Mutations in a nanobody modelled against an MpsC domain protein

The starting design is a 114-residue nanobody (VHH) whose three CDR loops rest against a largely helical face of its target, a Na+-translocating membrane potential-generating system MpsC domain-containing protein from Thermoleophilia. The target sequence may be one domain of that protein. All structures and binding effects described here are computed, and none has been measured.

Target: MAAMPERTTSDPHGALRAAVSTAIVQAMAKLYGRGPTKAKTYFNDEYVFTVLEGGLTPNEERLVEAGEERLVRQYRLRFQEVVAGELTSAVEQVTGRKVLTYHSQLLFHPSRLFEIFLLDGPPGA

Starting nanobody: QVQLVESGGGLVQAEGSLRLSCLVSGDTSGYLFLGWYRQAPGKQREFVARISVADVTKYADSVRGRFTISKDNSKKTLYLQMGSLQPEDTAVYYCRLDSLLSYWGQGTQVTVSS

Predicted complex (target, then binder):
């Protein structure tokens, strides 16, 4: 109901975790042309961990279907190094924290994309 | 499904102050920013200020030091405190919410007389 969620019985960082998920989905959609269909963000002190589902591009899906999971994983690993600034900037603008380290890891069985950020301090502190 | 309703506009003398409000309703889960934009007649809509869900603020250079953006979660309201107003600040002021989609209010007129 509220533009800024009421803080009644829920986790005090729930709105911020949801915002980080939104920022990552939006950035991923811009960068890859197709965004994740599910996102869940967790905070543990200065660590931010987001699990994504459903974001492989049509080309990547075709390669996976052809048995080329290793190639798709290698492509994502290299590409995330090229575009890291877009992801880290999105997180920094929402949280106000500097991102010290970022890693994106695609895994299979099941298909999941893990976005890992080390911040210069806990988000929302 | 998000609605934004601005209020607090009006006529004010140069060097005066005014506070705009924006009441936000609907499902705002996952929003990134709330912000203010303005549009003078015959000009493009321009950014004024924004605030993130974590209270991180950003201002246009033309308003830094004169305007202050804030929000009150309990009242579901975004504010813009405008000080040291000049005739150049005359415009329709719009509230905006940024999420996966962007939502706009209908605007409130601010007129600064010399």
């Amino acid at each position: 109901m509220a533009a800024m969620p009421e803080r009644t019985t829920s986790d005090p960082h729930g709105a911020l975790r949801a915002a980080v998920s939104t920022a990552i989905v939006q950035a991923m959609a811009k960068l890859y042309g197709r965004g994740p269909t599910k996102a869940k963000t967790y905070f543990n002190d200065e660590y931010v961990f987001t699990v994504l589902e459903g974001g492989l591009t049509p080309n990547e899906e075709r390669l996976v279907e052809a048995g080329e999971e290793r190639l798709v994983r290698q492509y994502r690993l290299r590409f995330q190094e090229v575009v890291a600034g877009e992801l880290t900037s999105a997180v920094e603008q929402v949280t106000g924290r500097k991102v010290l380290t970022y890693h994106s890891q695609l895994l299979f069985h099941p298909s999941r994309l893990f976005e890992i950020f080390l911040l210069d301090g806990p988000p929302g502190a | 499904q998000v609605q934004l309703v601005e209020s607090g506009g009006g006529l004010v003398q140069a060097e005066g102050s005014l506070r705009l409000s924006c009441l936000v309703s609907g499902d705002t889960s996952g929003y990134l920013f709330l912000g203010w934009y303005r549009q003078a007649p015959g000009k493009q809509r321009e950014f004024v200020a924004r605030i993130s869900v974590a209270d991180v603020t950003k201002y246009a250079d033309s308003v830094r030091g004169r305007f202050t953006i804030s929000k009150d979660n309990s009242k579901k309201t975004l504010y813009l405190q405008m000080g040291s107003l000049q005739p150049e600040d005359t415009a329709v002021y719009y509230c905006r919410l940024d999420s996966l989609l962007s939502y706009w209010g209908q605007g409130t007129q601010v007129t600064v007389s010399s």

Numbering is sequential along each chain and follows no antibody scheme. In CDR1, the G30 backbone hydrogen-bonds to target T22, L32 lies against target A19, T22, A23 and V94, and F33 meets target Q93. In CDR2, R50 hydrogen-bonds to target Q93 and S52 to the backbone of target V94, while V53, A54 and V56 cover a patch made of target A15, L16, A19, T95 and G96. In CDR3, the S99 backbone hydrogen-bonds to target Q26, and L100 touches target T22. Each step mutates the nanobody and is compared with the parent sequence, the best design up to that point.

Step 1 is L34E, at a CDR1 leucine with no steady target contact. Computed binding goes down sharply, and the variant has no reliable placement on the target. Interface contacts do not explain this, but position 34 usually points into a nanobody's core, where a charge could unsettle the loop.

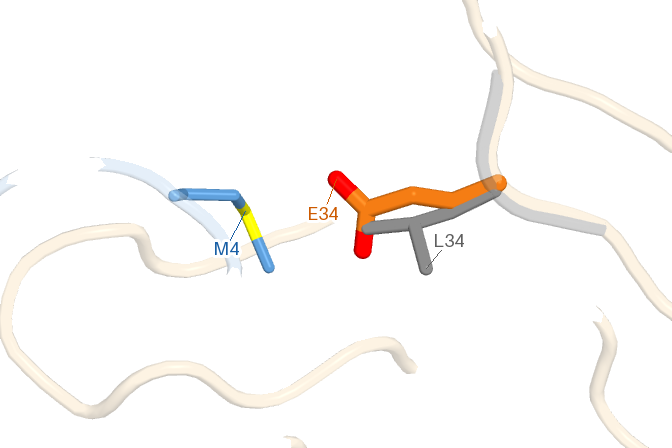
L34E overlaid on the parent's pose near target M4, with the old side chain in gray, the new one in orange and target residues in blue. Here and below, any dashes link polar atoms that lie close in one sampled model; the text goes by what most predictions agree on, which may be fewer bonds.

Step 2, V53Y, replaces the CDR2 valine that sits against target A15, L16 and A19. The mutation is predicted to be strongly deleterious, with no dependable binding mode. Valine fits close to this helix, and an aromatic ring probably needs more room than is available.

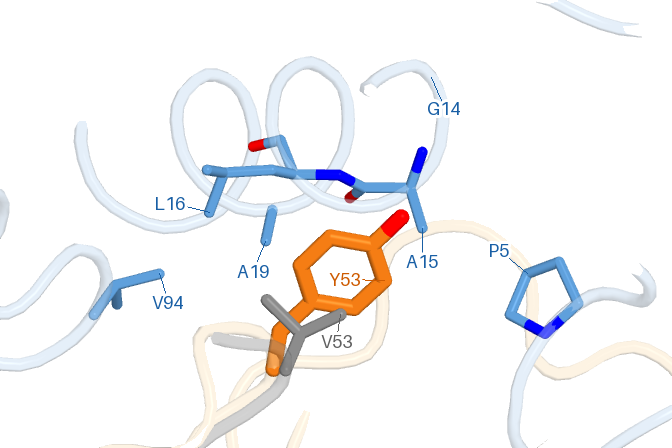
V53Y overlaid on the parent's pose, with target A15, L16, A19 and V94.

Step 3 tests S52E+S99R. S52 touches target V94 and hydrogen-bonds to its backbone, while S99 bonds through its own backbone to target Q26. The pair is expected to reduce affinity greatly, and the complex becomes uncertain. Both mutations put long, charged side chains where a small one approached the target closely, so either could be responsible.

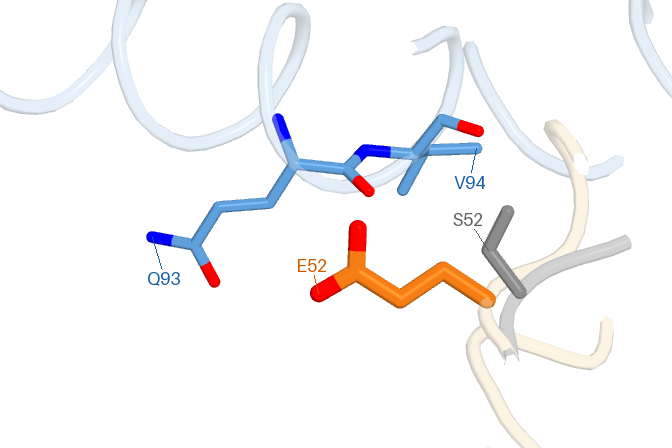
S52E overlaid on the parent's pose, with target Q93 and V94.

In step 4, V53D+L100M alters the valine on target A15, L16 and A19 and the leucine on target T22. Computed binding drops steeply, leaving no convincing pose. Burying aspartate against a nonpolar patch is a plausible cause, although the methionine's effect cannot be separated from it.

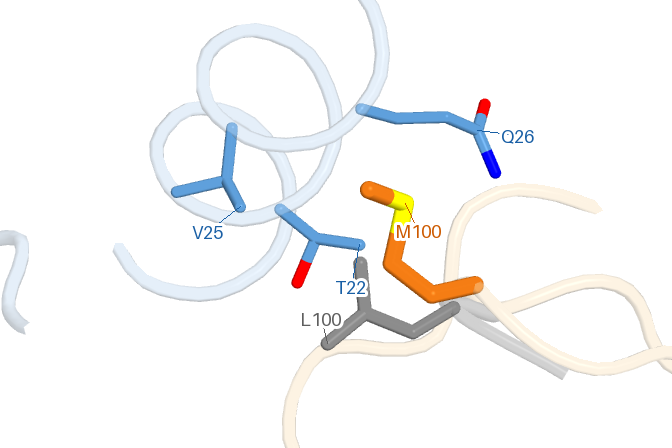
L100M overlaid on the parent's pose, with target T22, V25 and Q26.

Step 5 makes L32I, at the CDR1 leucine that touches target A19, T22, A23 and V94. Computed binding goes up, and this variant becomes the parent sequence. I32 keeps the contacts with T22, A23 and V94 but loses A19, so added contacts do not account for the gain. Isoleucine branches nearer the backbone than leucine, which may fit this site better or steady the loop.

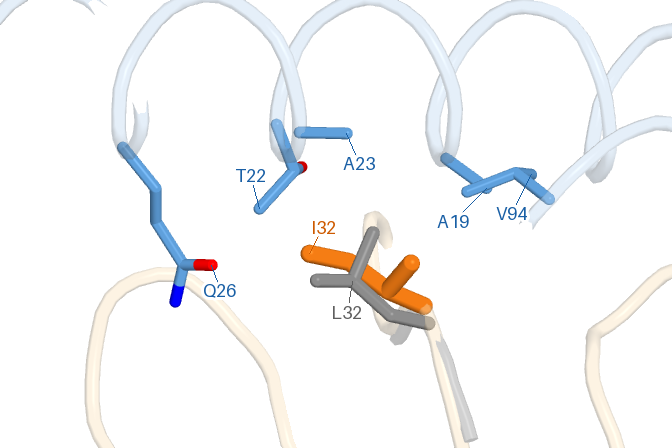
L32I with target A19, T22, A23, Q26 and V94.

Step 6, F33L+S99P, changes the ring that rests on target Q93 and the serine whose backbone bonds to target Q26. Together they are predicted to be highly deleterious, and no trustworthy pose emerges. Leucine lacks the ring's flat face, and proline may distort the CDR3 backbone, but their shares are unknown.

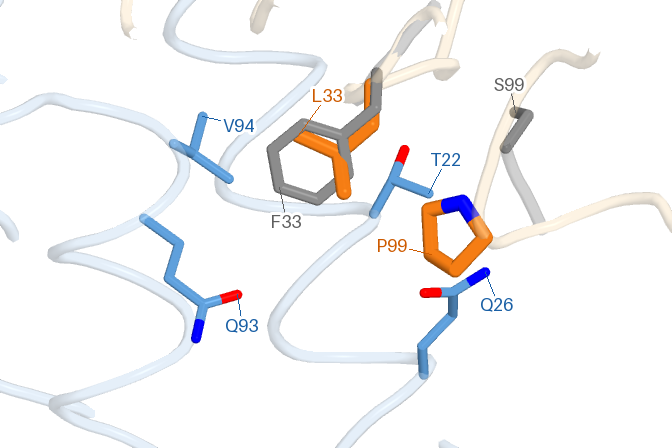
F33L+S99P overlaid on the parent's pose, with target T22, Q26, Q93 and V94.

Step 7 is Y31W, at a CDR1 tyrosine that only grazes target A19. It is expected to reduce affinity, so the parent sequence stands. The tryptophan makes the same marginal contact, and the contacts leave the loss unexplained.

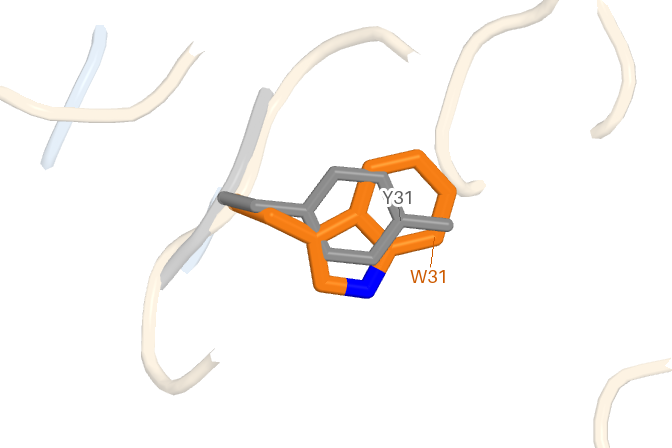
Y31W, with no target residue close enough to be drawn.

Step 8 combines G30D+I32A. The G30 backbone bonds to target T22, and I32 lies against target T22, A23 and V94. Computed binding falls by a large margin, and the pose is unreliable. Alanine probably leaves a gap at position 32, while aspartate may crowd the target helix or restrict the loop at position 30.

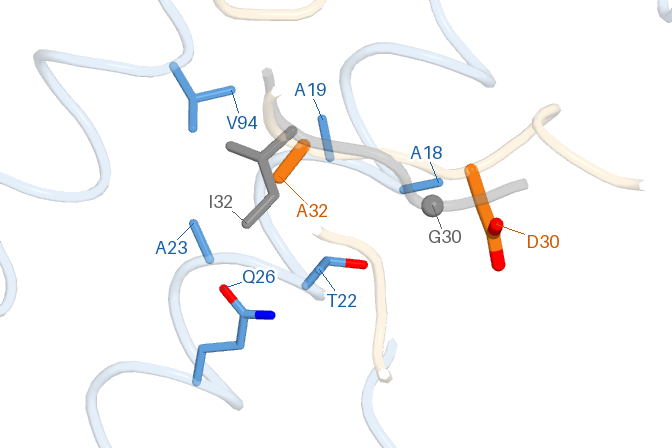
G30D+I32A with target A18, A19, T22, A23, Q26 and V94.

In step 9, G30A+I32L changes the glycine bonded to target T22 and the isoleucine on target T22, A23 and V94. The combination is predicted to be severely deleterious, again without a well-defined complex. Reverting to leucine presumably gives up the gain of step 5, but the starting design holds its pose with L32 and differs from this variant only at position 30. Even a methyl group there therefore seems disruptive, perhaps because the loop needs glycine's backbone freedom or its close approach to the helix.

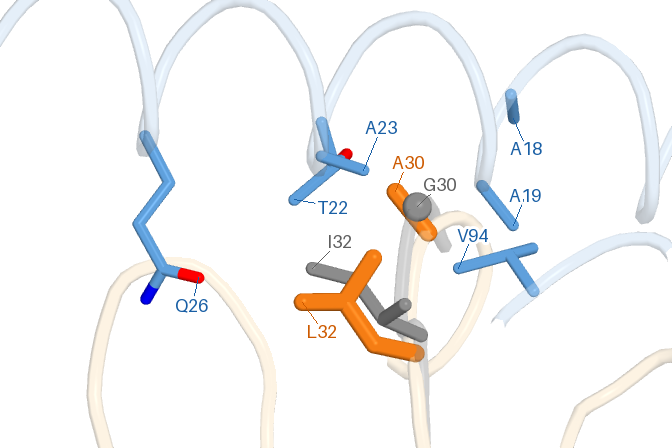
G30A+I32L with target A18, A19, T22, A23, Q26 and V94.

Step 10, V53M, returns to the valine on target A15, L16 and A19. A large reduction in affinity is expected, and the nanobody cannot be placed with confidence. Methionine is nonpolar too, which suggests that this site depends on valine's short, branched shape as well as its hydrophobicity.

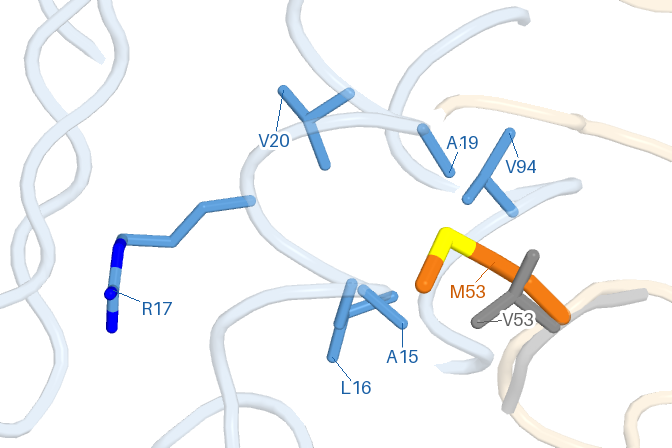
V53M overlaid on the parent's pose, with target A15, L16, R17, A19, V20 and V94.

Step 11 introduces V56Q+L100S. V56 lies against target G96, and L100 now touches target T22 and V25. Computed binding goes far down, with no settled pose. Each mutation swaps a nonpolar contact for a polar side chain, and either loss could matter.

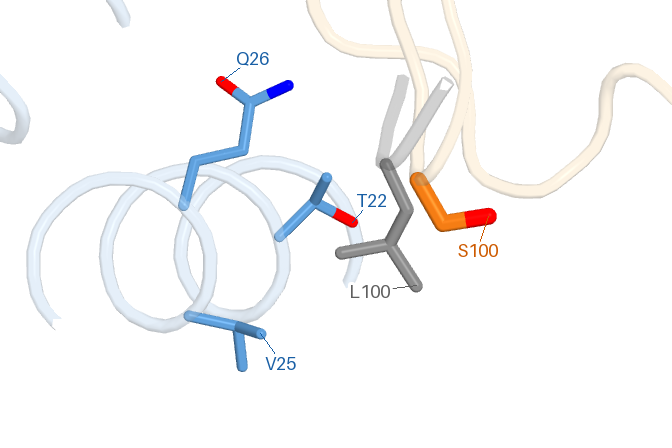
L100S overlaid on the parent's pose, with target T22, V25 and Q26.

Step 12, F33T, replaces the phenylalanine on target Q93. This mutation is predicted to be deleterious. T33 makes no steady target contact, and neighbouring I32 loses its contact with target V94. The ring thus appears both to cover Q93 and to help seat CDR1.

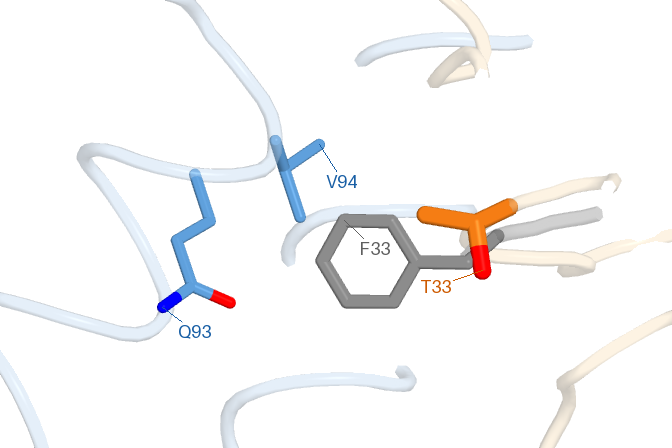
F33T with target Q93 and V94.

Step 13 is A54L, at the CDR2 alanine that touches target L16 and T95. It is expected to reduce affinity substantially. The nanobody adopts a different pose, in which L54 meets target Y47, T101, H103 and L118. The likely reading is that leucine does not fit the original site, and that the alternative is a poor substitute.

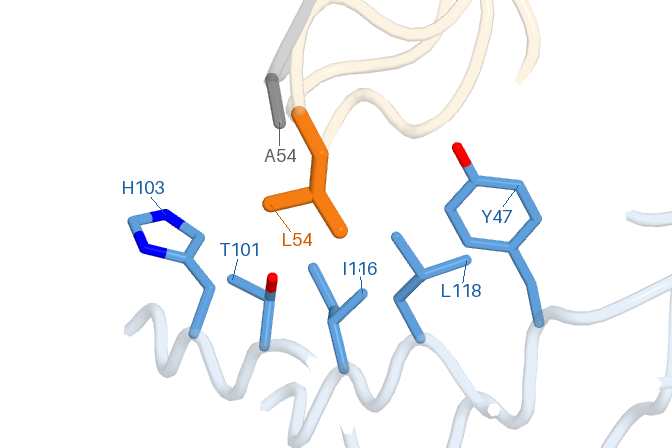
A54L with the two nanobodies superposed, showing target Y47, T101, H103, I116 and L118.

In step 14, G30Y replaces the glycine whose backbone bonds to target T22. Computed binding goes down heavily, and no credible pose is found. Along with the aspartate and alanine variants, this single mutation suggests that position 30 accommodates a side chain poorly.

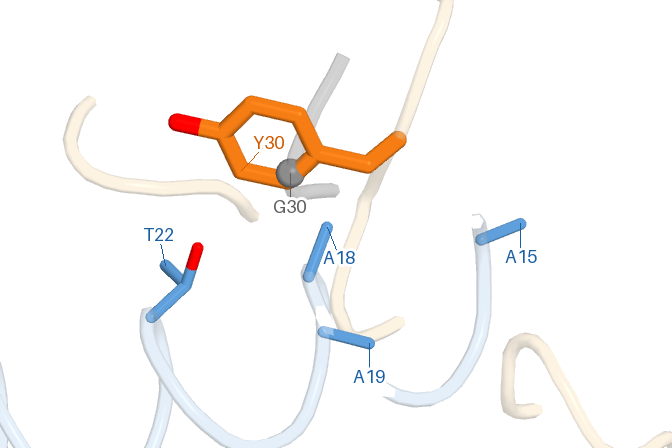
G30Y overlaid on the parent's pose, with target A15, A18, A19 and T22.

Step 15 tests Y31W+I32T, at the tyrosine that skims target A19 and the isoleucine on target T22, A23 and V94. The pair is expected to enhance affinity, and both mutations enter the parent sequence. W31 still only brushes A19. T32 touches A19, T22 and V94, giving up A23, and nanobody F33 now reaches target V94 as well. Since Y31W alone is predicted to be deleterious in step 7, I32T is what turns the result around, although whether W31 helps beside it is untested. Threonine keeps isoleucine's branching in a smaller side chain, which may let CDR1 settle closer.

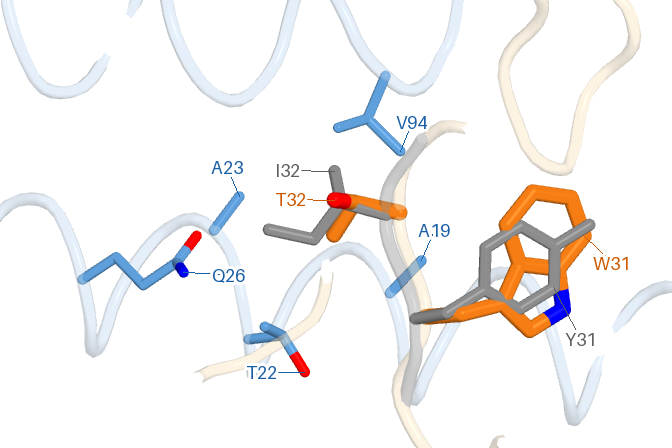
Y31W+I32T with target A19, T22, A23, Q26 and V94.

Step 16, G30Q+S52T, alters the residues that hydrogen-bond to target T22 and to the backbone of target V94. The prediction is strongly deleterious, and the binding mode is unresolved. Glutamine fits the pattern of poorly tolerated side chains at position 30, so the step says little about threonine at position 52.

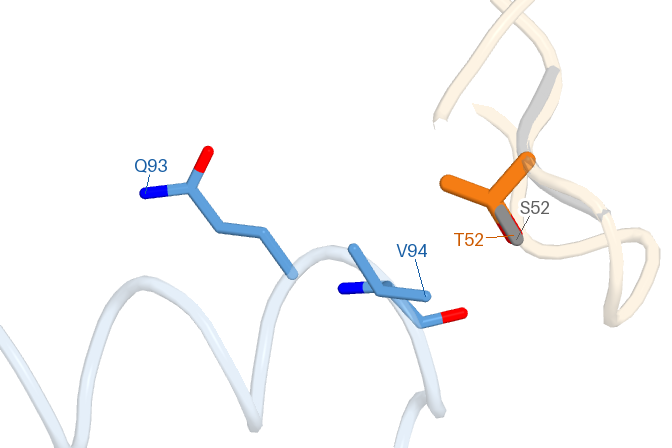
S52T overlaid on the parent's pose, with target Q93 and V94.

Step 17 makes S52N+V53P, changing the serine bonded to target V94 and the valine on target A15, L16 and A19. Computed binding declines sharply, with no reliable pose. Asparagine may miss the serine's hydrogen-bond geometry, and proline may reshape CDR2, but the two effects are not separable.

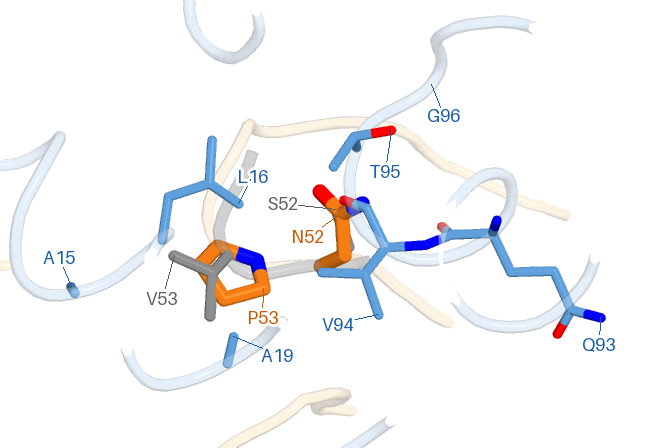
S52N+V53P overlaid on the parent's pose, with target A15, L16, A19, Q93, V94, T95 and G96.

In step 18, T32L+V53P replaces the threonine on target A19, T22 and V94 and the valine on target A15, L16 and A19. The pair is expected to reduce affinity greatly, and the model of the complex is uncertain. Leucine at position 32 supports a pose in the starting design, so suspicion falls more on the proline, though it is never tested alone.

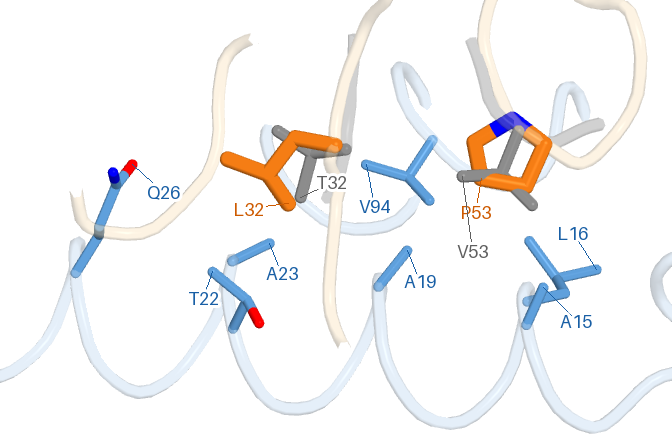
T32L+V53P with target A15, L16, A19, T22, A23, Q26 and V94.

The best design overall comes from step 15 and differs from the start by Y31W+L32T. Its computed binding is far better than that of the starting design, and its interface is predicted with confidence.

Final nanobody: QVQLVESGGGLVQAEGSLRLSCLVSGDTSGWTFLGWYRQAPGKQREFVARISVADVTKYADSVRGRFTISKDNSKKTLYLQMGSLQPEDTAVYYCRLDSLLSYWGQGTQVTVSS

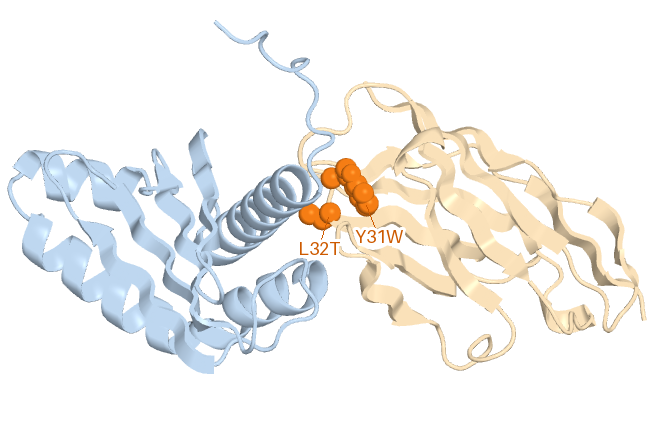
The whole final complex, with the target in pale blue, the nanobody in pale orange and the side chains that differ from the start as orange spheres.

Against this target, the predictions favor compact side chains along the helical face from target A15 to Q26 and around target Q93 to G96. Nanobody position 32, between target A19, T22 and V94, does best with a beta-branched residue: isoleucine over leucine, and threonine over isoleucine when W31 is present. Glycine is favored at position 30, bonded through its backbone to target T22, and phenylalanine at position 33, covering target Q93 and V94. In CDR2, the favored residues are valine at position 53 on target A15, L16 and A19, and alanine at position 54 on target L16 and T95.

The best design also keeps the hydrogen bonds from R50 to target Q93, from S52 to the target V94 backbone, and from the S99 and L100 backbones to target Q26, along with V56 on target G96 and L100 on target T22 and V25. These preferences are less certain, because R50 is never mutated and the others change only in pairs. The predictions argue against adding a side chain at position 30, enlarging position 53 or 54, trading the F33 ring for a small residue, or placing a negative charge at position 34.